Fitting a nanobody to an antirestriction protein

How does one protein hold on to a surface that mixes charged side chains, aromatic rings and the backbone of a strand? Each asks for a different partner, and burying a polar group without one has a cost. That is the problem at our site, on an antirestriction protein from Enterobacterales, and our binder is a nanobody of 122 residues. All the structures and binding outcomes here are computer predictions, not measurements.

Here is the target: FRDSIPQWVALEPRVFGWMDRLCEDYCGGIWNLYTLNNGGAFMAPEPDDDDDETWVLFNAMNGNRAEMSPEAAGIAACLMTYSHHACRTECYAMTVHYYRLRDYALQHPECSAIMRIID

And here is the starting nanobody: QLQLVESGGGLVQPGGSLRLSCEASGFTSSIFASGWYRQAPGKQRELVAFIISDGSTDYADSVKGRFTISRDNAKNTVYLQMNSLRPEDTAIYYCATLAFIDDSLTKAEFTWGKGTPVTVSS

Predicted structure:
């Protein structure tokens, strides 16, 4: 329901568009919705039973390739979505959500891979 | 168990129009977003348009002003009216939905249809 979901969820179809663009093998499925202690939020693909699952992302705009978990891939796709929406609409709320998620990503164990994709 | 069936694709001349339909069946009450993606041969699939449960919509820049997405909740059907078609609109068009799969609204499932081909050429 829209009332129970943060404004960034209105961008969920665009997140899937970014995931499809960044990950050649992406074919849909289940996503988990996360909220962060700093008030940010993101979504990411639910991993298969294998916790070592690795996804390969490639950003054609910057030419960078990185391997990462489904969770990190979701963070990368959301960061791309939030930043492009914020630039397109000049929306302060989306700019706030971008930086909140970026702060979380900087502390993430897979920070280097995420930052390589969104550079 | 959500199933999506697209229809309405075909061959059309540049400048023509088509209306795509996507009928959803199964557990449709939890759908909160529906949309259309397209994939031309050898290209990445791209978002074309989407509609959220509150009725709000958004479009890819390349189709704004030419395409209109709409929904008939009584029929669980989403439509894409495509006007002023151009050769670059040639693609397979996929219906897609996003539906909650848990009562706490912490998990969602993204589902694709099988696709319906659209060809715009002389």

Residues are numbered sequentially along each chain, not by an antibody scheme. At the start, the nanobody's CDR3 loop lies along a target strand, with the backbones of Thr106, Ala108 and Phe110 hydrogen-bonded to those of target Leu33, Trp31 and Gly29. The framework and CDR2 meet a target helix running from Pro13 to Arg21. Each round swaps one or two nanobody residues and compares the result with the reference, meaning the best design so far.

We begin with Asp54→Trp, in CDR2. This variant is predicted to bind about as strongly as the start. The aspartate only grazes target Arg2, whereas the tryptophan lies against target Phe1 and Trp8. Meanwhile, the nanobody's Phe32 loses contact with target Glu12. The added aromatic contact brings no evident net gain, and the start remains the reference.

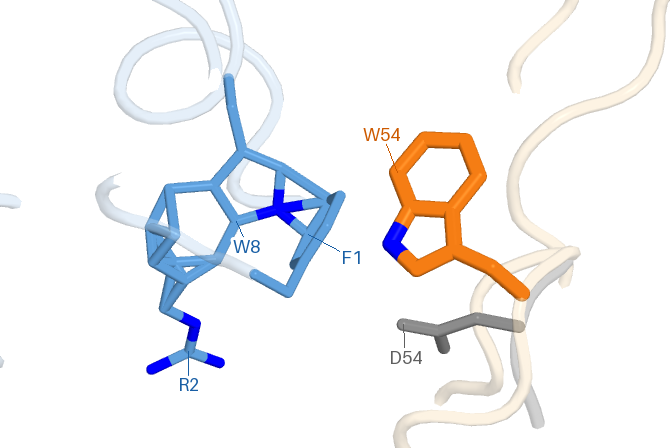
Asp54→Trp near target Phe1, Arg2 and Trp8, with the old side chain in gray, the new one in orange and target residues in blue. Only one of the repeated predictions is pictured each time, with dashes for its possible hydrogen bonds; the text counts only contacts that most of the models share.

Next comes Ala108→Val, in CDR3. One would expect this variant to bind the target more tightly than the reference. The backbone hydrogen bond to target Trp31 stays, and the larger side chain now rests against that residue too. Valine also suits an extended strand, so both packing and backbone preference may contribute. We carry Val108 forward.

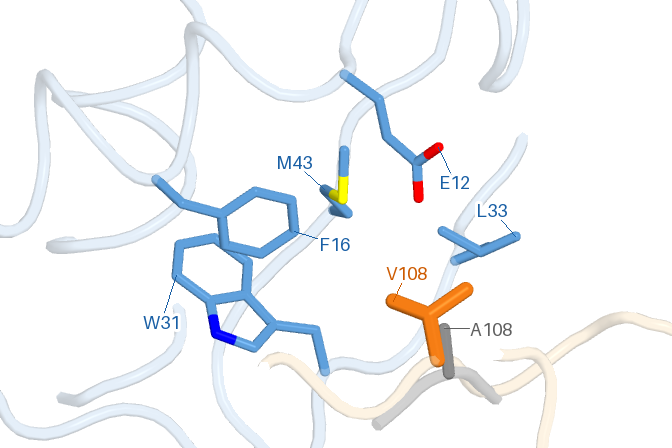
Ala108→Val among target Phe16, Trp31, Leu33 and Met43.

Two residues along, we try Phe110→Thr. The predicted effect on binding is strongly detrimental. The phenylalanine sits against target Phe16 and Tyr26. Threonine still touches the first and even adds a hydrogen bond to the backbone of target Gly29, but it misses the second, and the nanobody's Trp112 leaves target Cys27. A small polar group seems a poor substitute for a ring in this aromatic patch, so Phe110 stays.

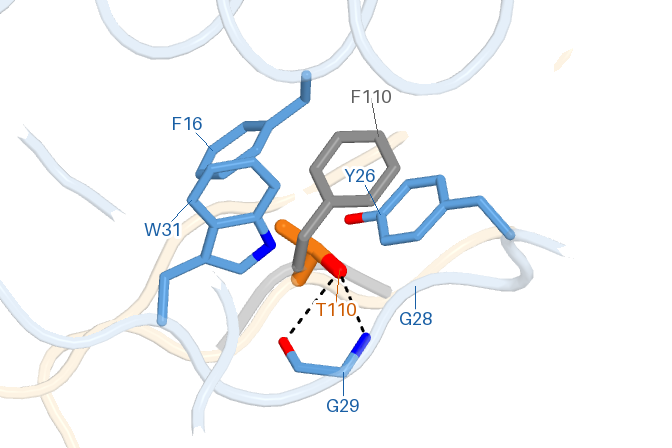
Phe110→Thr beside target Phe16, Tyr26 and Gly29.

Round four pairs Asp58→Arg, in CDR2, with Val108→Thr. This variant is predicted to bind far less strongly. Asp58 forms salt bridges with target Arg14 and Arg88, and reversing its charge removes them. Thr108 adds a hydrogen bond to the backbone of target Trp31, while its packing moves from that residue to target Leu33. Elsewhere, the nanobody's Gln44 and Lys107 lose hydrogen bonds. The charge reversal is a plausible cause, but we cannot separate the swaps, and neither is kept.

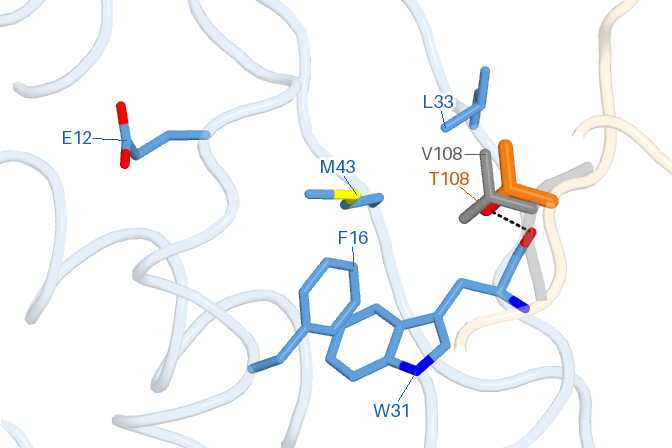
Val108→Thr with target Phe16, Trp31 and Leu33.

Now take Phe32→Arg, in CDR1, together with Phe110→Met. One would expect binding about as tight as the reference's. Arg32 trades packing against target Trp8 for a salt bridge with target Glu12, though it also approaches the positive charge of target Arg2. Met110 reaches target Phe16 but not Tyr26, and CDR2 picks up contacts with target Val9 and Ala10. Gains and losses may cancel, or each swap may matter little. The reference stands.

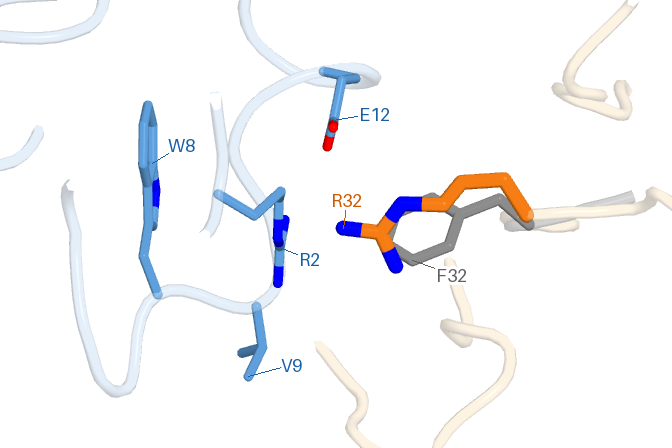
Phe32→Arg near target Arg2, Trp8 and Glu12.

In round six we make Phe110→Leu alone. Its computed effect on binding is detrimental. Leucine preserves the backbone bond to target Gly29 and the contact with target Phe16, but it falls short of target Tyr26, and the nanobody's Trp112 again parts from target Cys27. Being hydrophobic is apparently not enough here, which suggests that reach and shape count as well. We keep the phenylalanine.

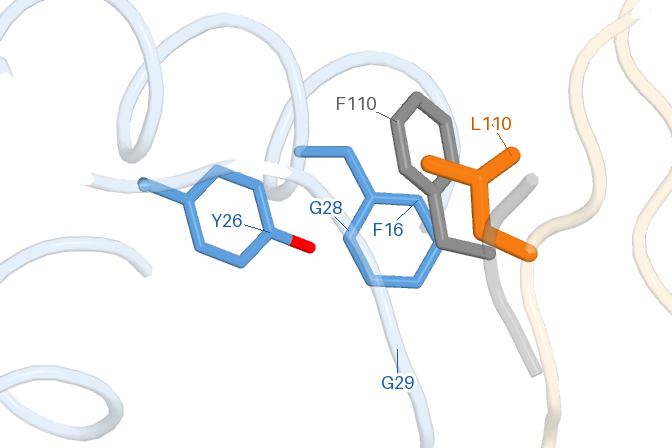
Phe110→Leu beside target Phe16, Tyr26 and Gly29.

The next round changes neighbors in CDR3, Thr106→Leu and Lys107→Arg. This variant is predicted to bind more strongly. Position 106 keeps its backbone bond to target Leu33. Arg107 keeps the lysine's salt bridge with target Glu46 and gives up its hydrogen bond to target Asn32. These contacts do not explain the gain, and neither swap can take the credit alone. Both join Val108 in the new reference.

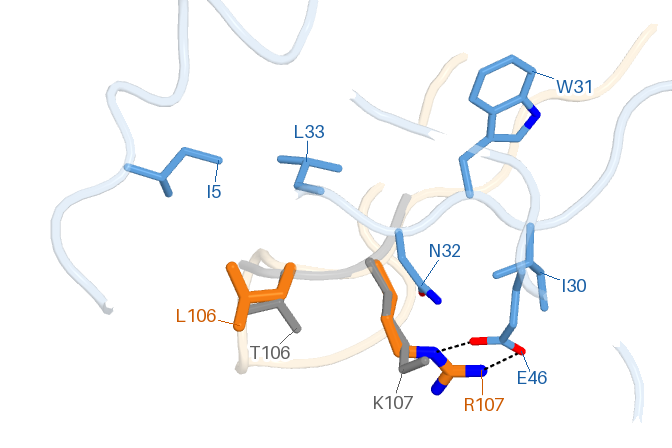
Thr106→Leu and Lys107→Arg alongside target Asn32, Leu33 and Glu46.

From there we try Arg107→Tyr with Phe110→Tyr. One would expect this variant to bind far more weakly than the reference. Tyr107 leans on target Ile30 and Asn32, but the salt bridge to target Glu46 is gone. Tyr110 touches target Phe16 and Tyr26 and hydrogen-bonds to target Asp20. The whole nanobody shifts, and its framework residues Arg45 and Asp61 lose their salt bridges to target Asp20 and Arg88, respectively. New local contacts may thus come at the expense of charge pairing across the interface. We cannot assign the loss to one swap, and we drop both.

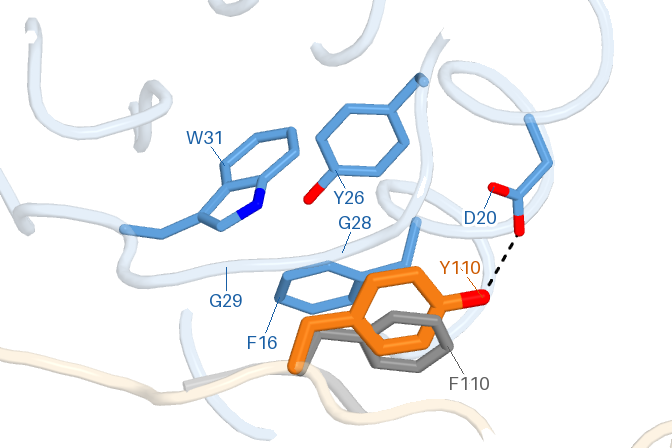
Phe110→Tyr among target Phe16, Asp20, Tyr26 and Gly28.

Round nine returns to CDR2 with Ile52→Tyr. The predicted effect on binding is favorable. Isoleucine has no consistent contact with the target, while tyrosine hydrogen-bonds to target Arg2 and lies against both that residue and target Pro13. The nanobody's Leu47 also settles against the proline, although some contacts elsewhere lapse. A long ring with a polar tip seems to span a gap that isoleucine leaves open. Tyr52 enters the reference.

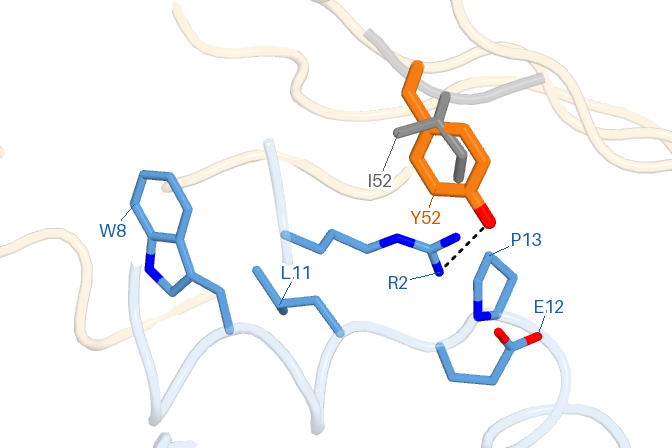
Ile52→Tyr near target Arg2, Glu12 and Pro13.

On this background we repeat Phe110→Leu. The variant is predicted to bind less strongly. As before, leucine holds target Phe16 and misses target Tyr26. This time the nanobody's Val108 also comes off target Trp31, and Tyr52 moves from target Pro13 to Leu11. Seeing the same outcome on two backgrounds strengthens the case for the ring, which we retain.

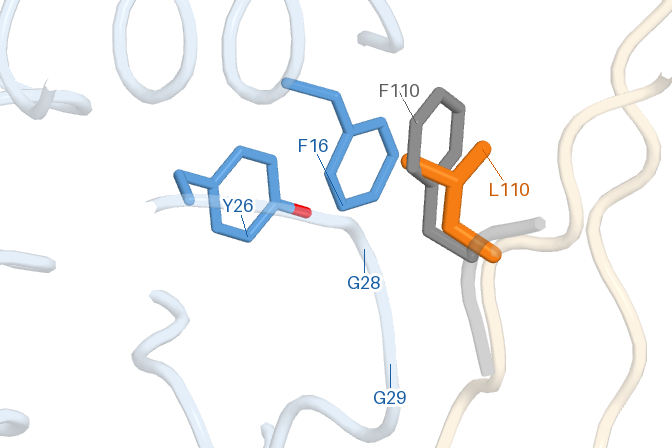
Phe110→Leu with target Phe16, Tyr26, Gly28 and Gly29.

Next we combine Tyr52→Leu and Leu106→Glu. One would expect weaker binding than the reference's. Leu52 loses the hydrogen bond and packing with target Arg2 and only brushes target Pro13. Glu106 keeps the backbone bond to target Leu33, as most side chains could. The lost tyrosine contacts offer a likely explanation, though the new charge may contribute. Neither swap goes forward.

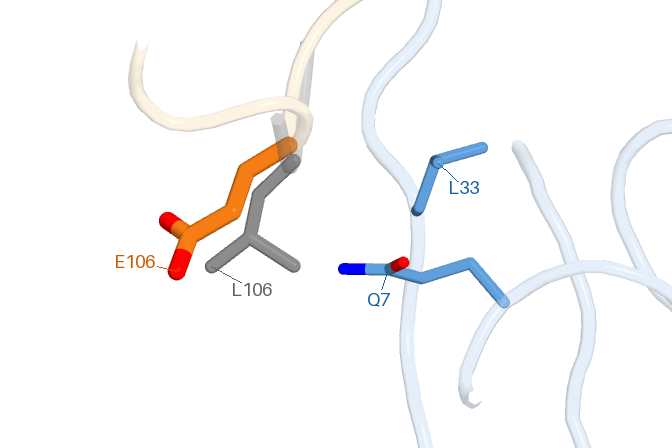
Leu106→Glu near target Gln7 and Leu33.

Round twelve is Tyr59→Leu, in CDR2. Its computed effect on binding is roughly neutral. Either side chain makes only glancing contact with target Arg14, so there seems to be little at the interface to gain or lose. The reference is unchanged.

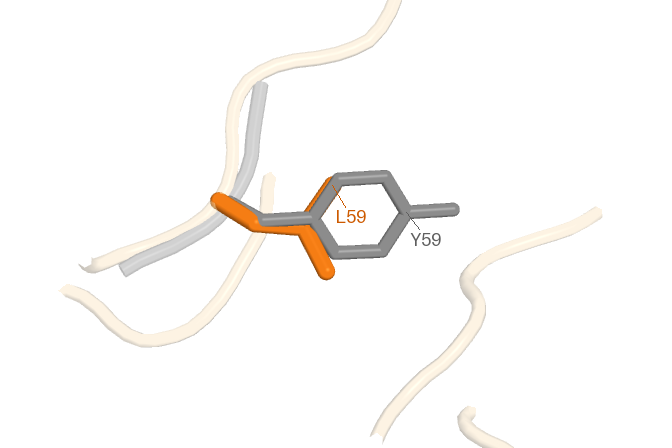
Tyr59→Leu, with no target residue close enough to be drawn.

We move to Asp54→Pro. This variant is predicted to bind about as strongly as the reference. The aspartate now touches target Phe1, and proline lets that contact go without forming a lasting one of its own. Together with the tryptophan result, this suggests that contact from position 54 is worth little. Asp54 stays.

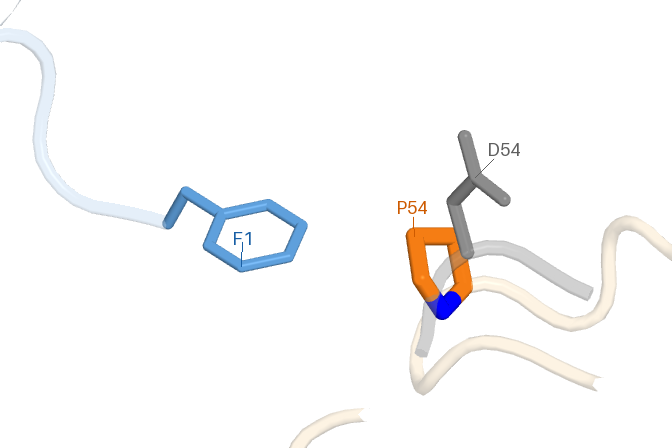
Asp54→Pro beside target Phe1.

Now consider Phe110→Val. One would expect this variant to bind the target more weakly. Valine maintains the backbone bond to target Gly29 and touches target Phe16, but not Tyr26. Nearby, the nanobody's Val108 shifts its packing from target Trp31 to Leu33, and its Trp112 leaves target Asp20. The residue that suits position 108 appears too small at 110, and we set it aside.

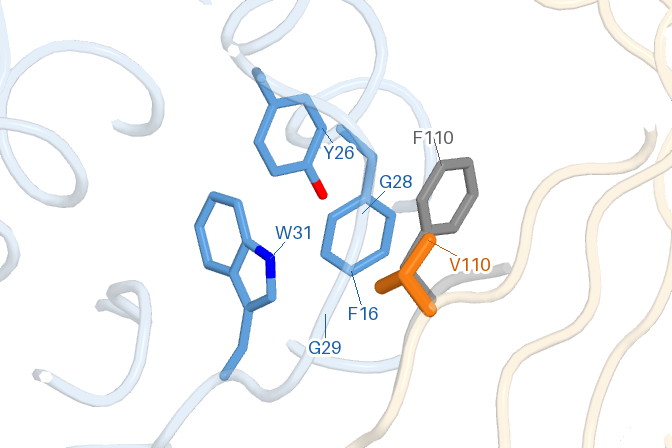
Phe110→Val among target Phe16, Tyr26 and Trp31.

Round fifteen joins Asp54→Ile to Arg107→Leu. The predicted effect on binding is detrimental. Ile54 loses touch with target Phe1, and Leu107 exchanges the salt bridge with target Glu46 for packing against target Asn32. Since position 54 tolerates other swaps, the missing positive charge is the likelier cause, though this round does not isolate it. We keep neither change.

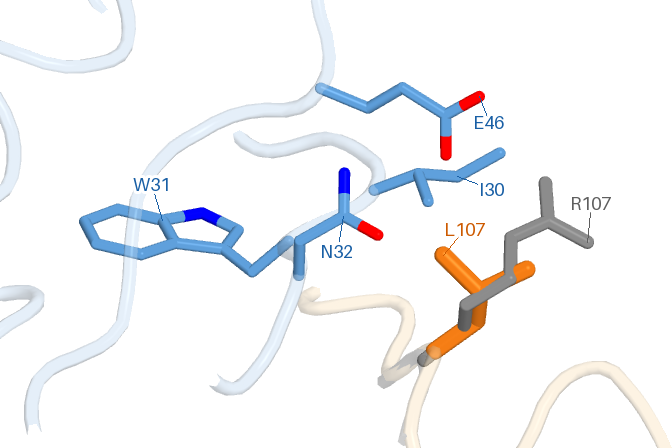
Arg107→Leu near target Ile30, Asn32 and Glu46.

Then we have Tyr52→Leu with Leu105→Gly, the latter in CDR3. This variant is predicted to bind less strongly. Leu52 again fails to reproduce the tyrosine's hold on target Arg2 and Pro13. Position 105 hardly meets target Leu33 before or after, although glycine could loosen the loop. The nanobody's Asp58 regains a salt bridge to target Arg88, while its Phe110 loses target Tyr26. Either swap may contribute, and the reference holds.

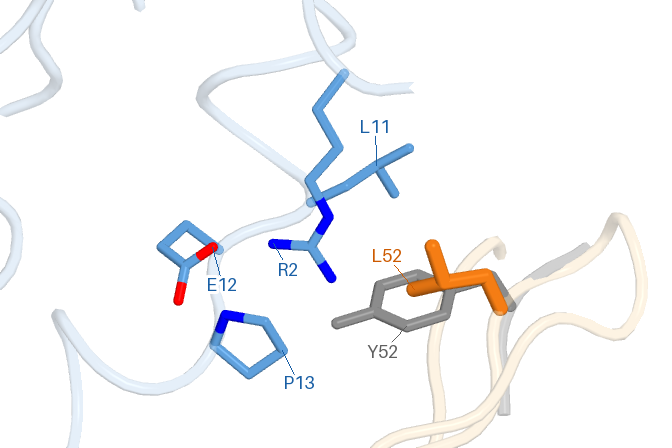
Tyr52→Leu with target Arg2, Leu11 and Pro13.

Next is Val108→Trp. One would expect this variant to bind about as tightly as the reference. The backbone bond to target Trp31 persists, while the side chain leaves that residue for target Trp8, Leu11 and Met43. The nanobody's Glu109 and Phe110 lose contact with target Ile30 and Tyr26, respectively. There is evidently room for bulk, but the neighbors' losses may offset what it adds. Valine stays.

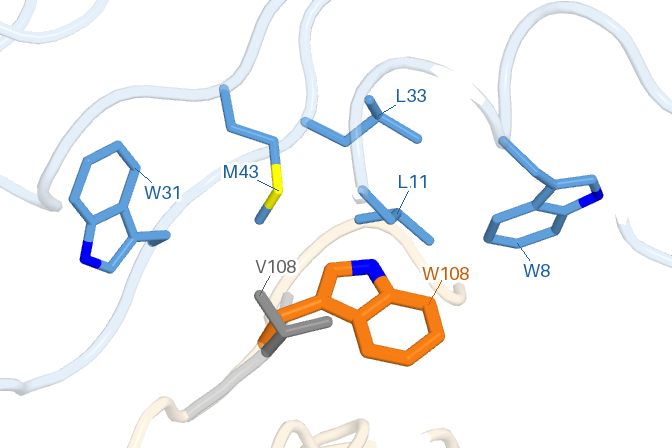
Val108→Trp among target Trp8, Leu11, Trp31 and Met43.

Round eighteen makes Phe50→Leu, in CDR2. Its computed effect on binding is detrimental. Both side chains rest on target Pro13, so the direct contact does not explain the difference. However, the nanobody's Leu47 comes off that proline and its Phe110 comes off target Tyr26, hinting that the ring at 50 helps seat the wider interface. We retain Phe50.

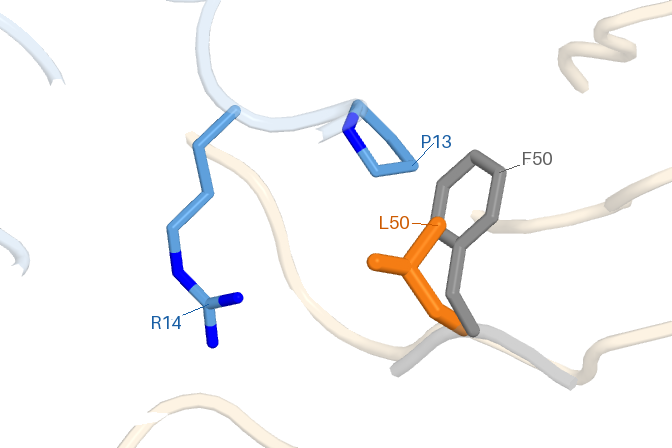
Phe50→Leu beside target Pro13 and Arg14.

The best design in the series is therefore the one from round nine, carrying Ile52→Tyr, Thr106→Leu, Lys107→Arg and Ala108→Val. It is predicted to bind far more strongly than the start, and its interface is modelled with confidence.

Its sequence is: QLQLVESGGGLVQPGGSLRLSCEASGFTSSIFASGWYRQAPGKQRELVAFIYSDGSTDYADSVKGRFTISRDNAKNTVYLQMNSLRPEDTAIYYCATLAFIDDSLLRVEFTWGKGTPVTVSS

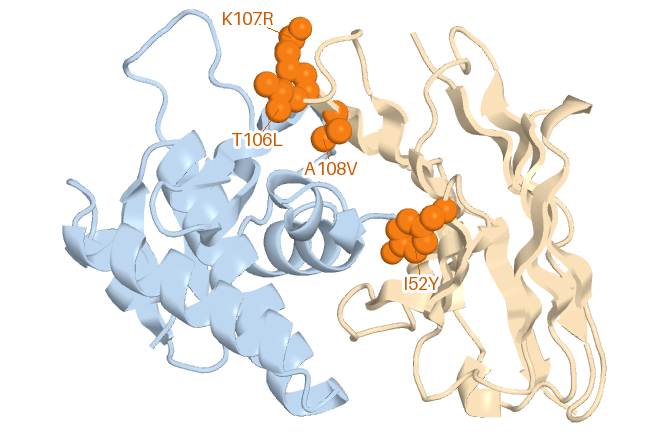
The whole final complex, with the target in pale blue, the nanobody in pale orange and the side chains that differ from the start as orange spheres.

So what does this target want from a binder? The predictions favor a CDR3 that pairs its backbone with the target strand through positions 106, 108 and 110. At 110 they favor phenylalanine, facing target Phe16 and Tyr26, with methionine holding level only in company with another swap. At 108 they favor a hydrophobic side chain larger than alanine, and valine is enough. Leu106 and Arg107 are favored as a pair, with the positive charge facing target Glu46.

In CDR2, the predictions favor aromatic rings, with Phe50 on target Pro13 and Tyr52 reaching both that proline and target Arg2. Around them, the best design pairs its Arg45, Asp58 and Asp61 with target Asp20, Arg14 and Arg88, although none of those charges is tested alone. Nanobody positions 54 and 59 look tolerant.

The predictions disfavor leucine at 50, an aliphatic residue at 52, and leucine, valine or especially threonine at 110. On the evidence of paired swaps, they also caution against reversing the charge at 58, removing it at 107, or placing tyrosines at both 107 and 110.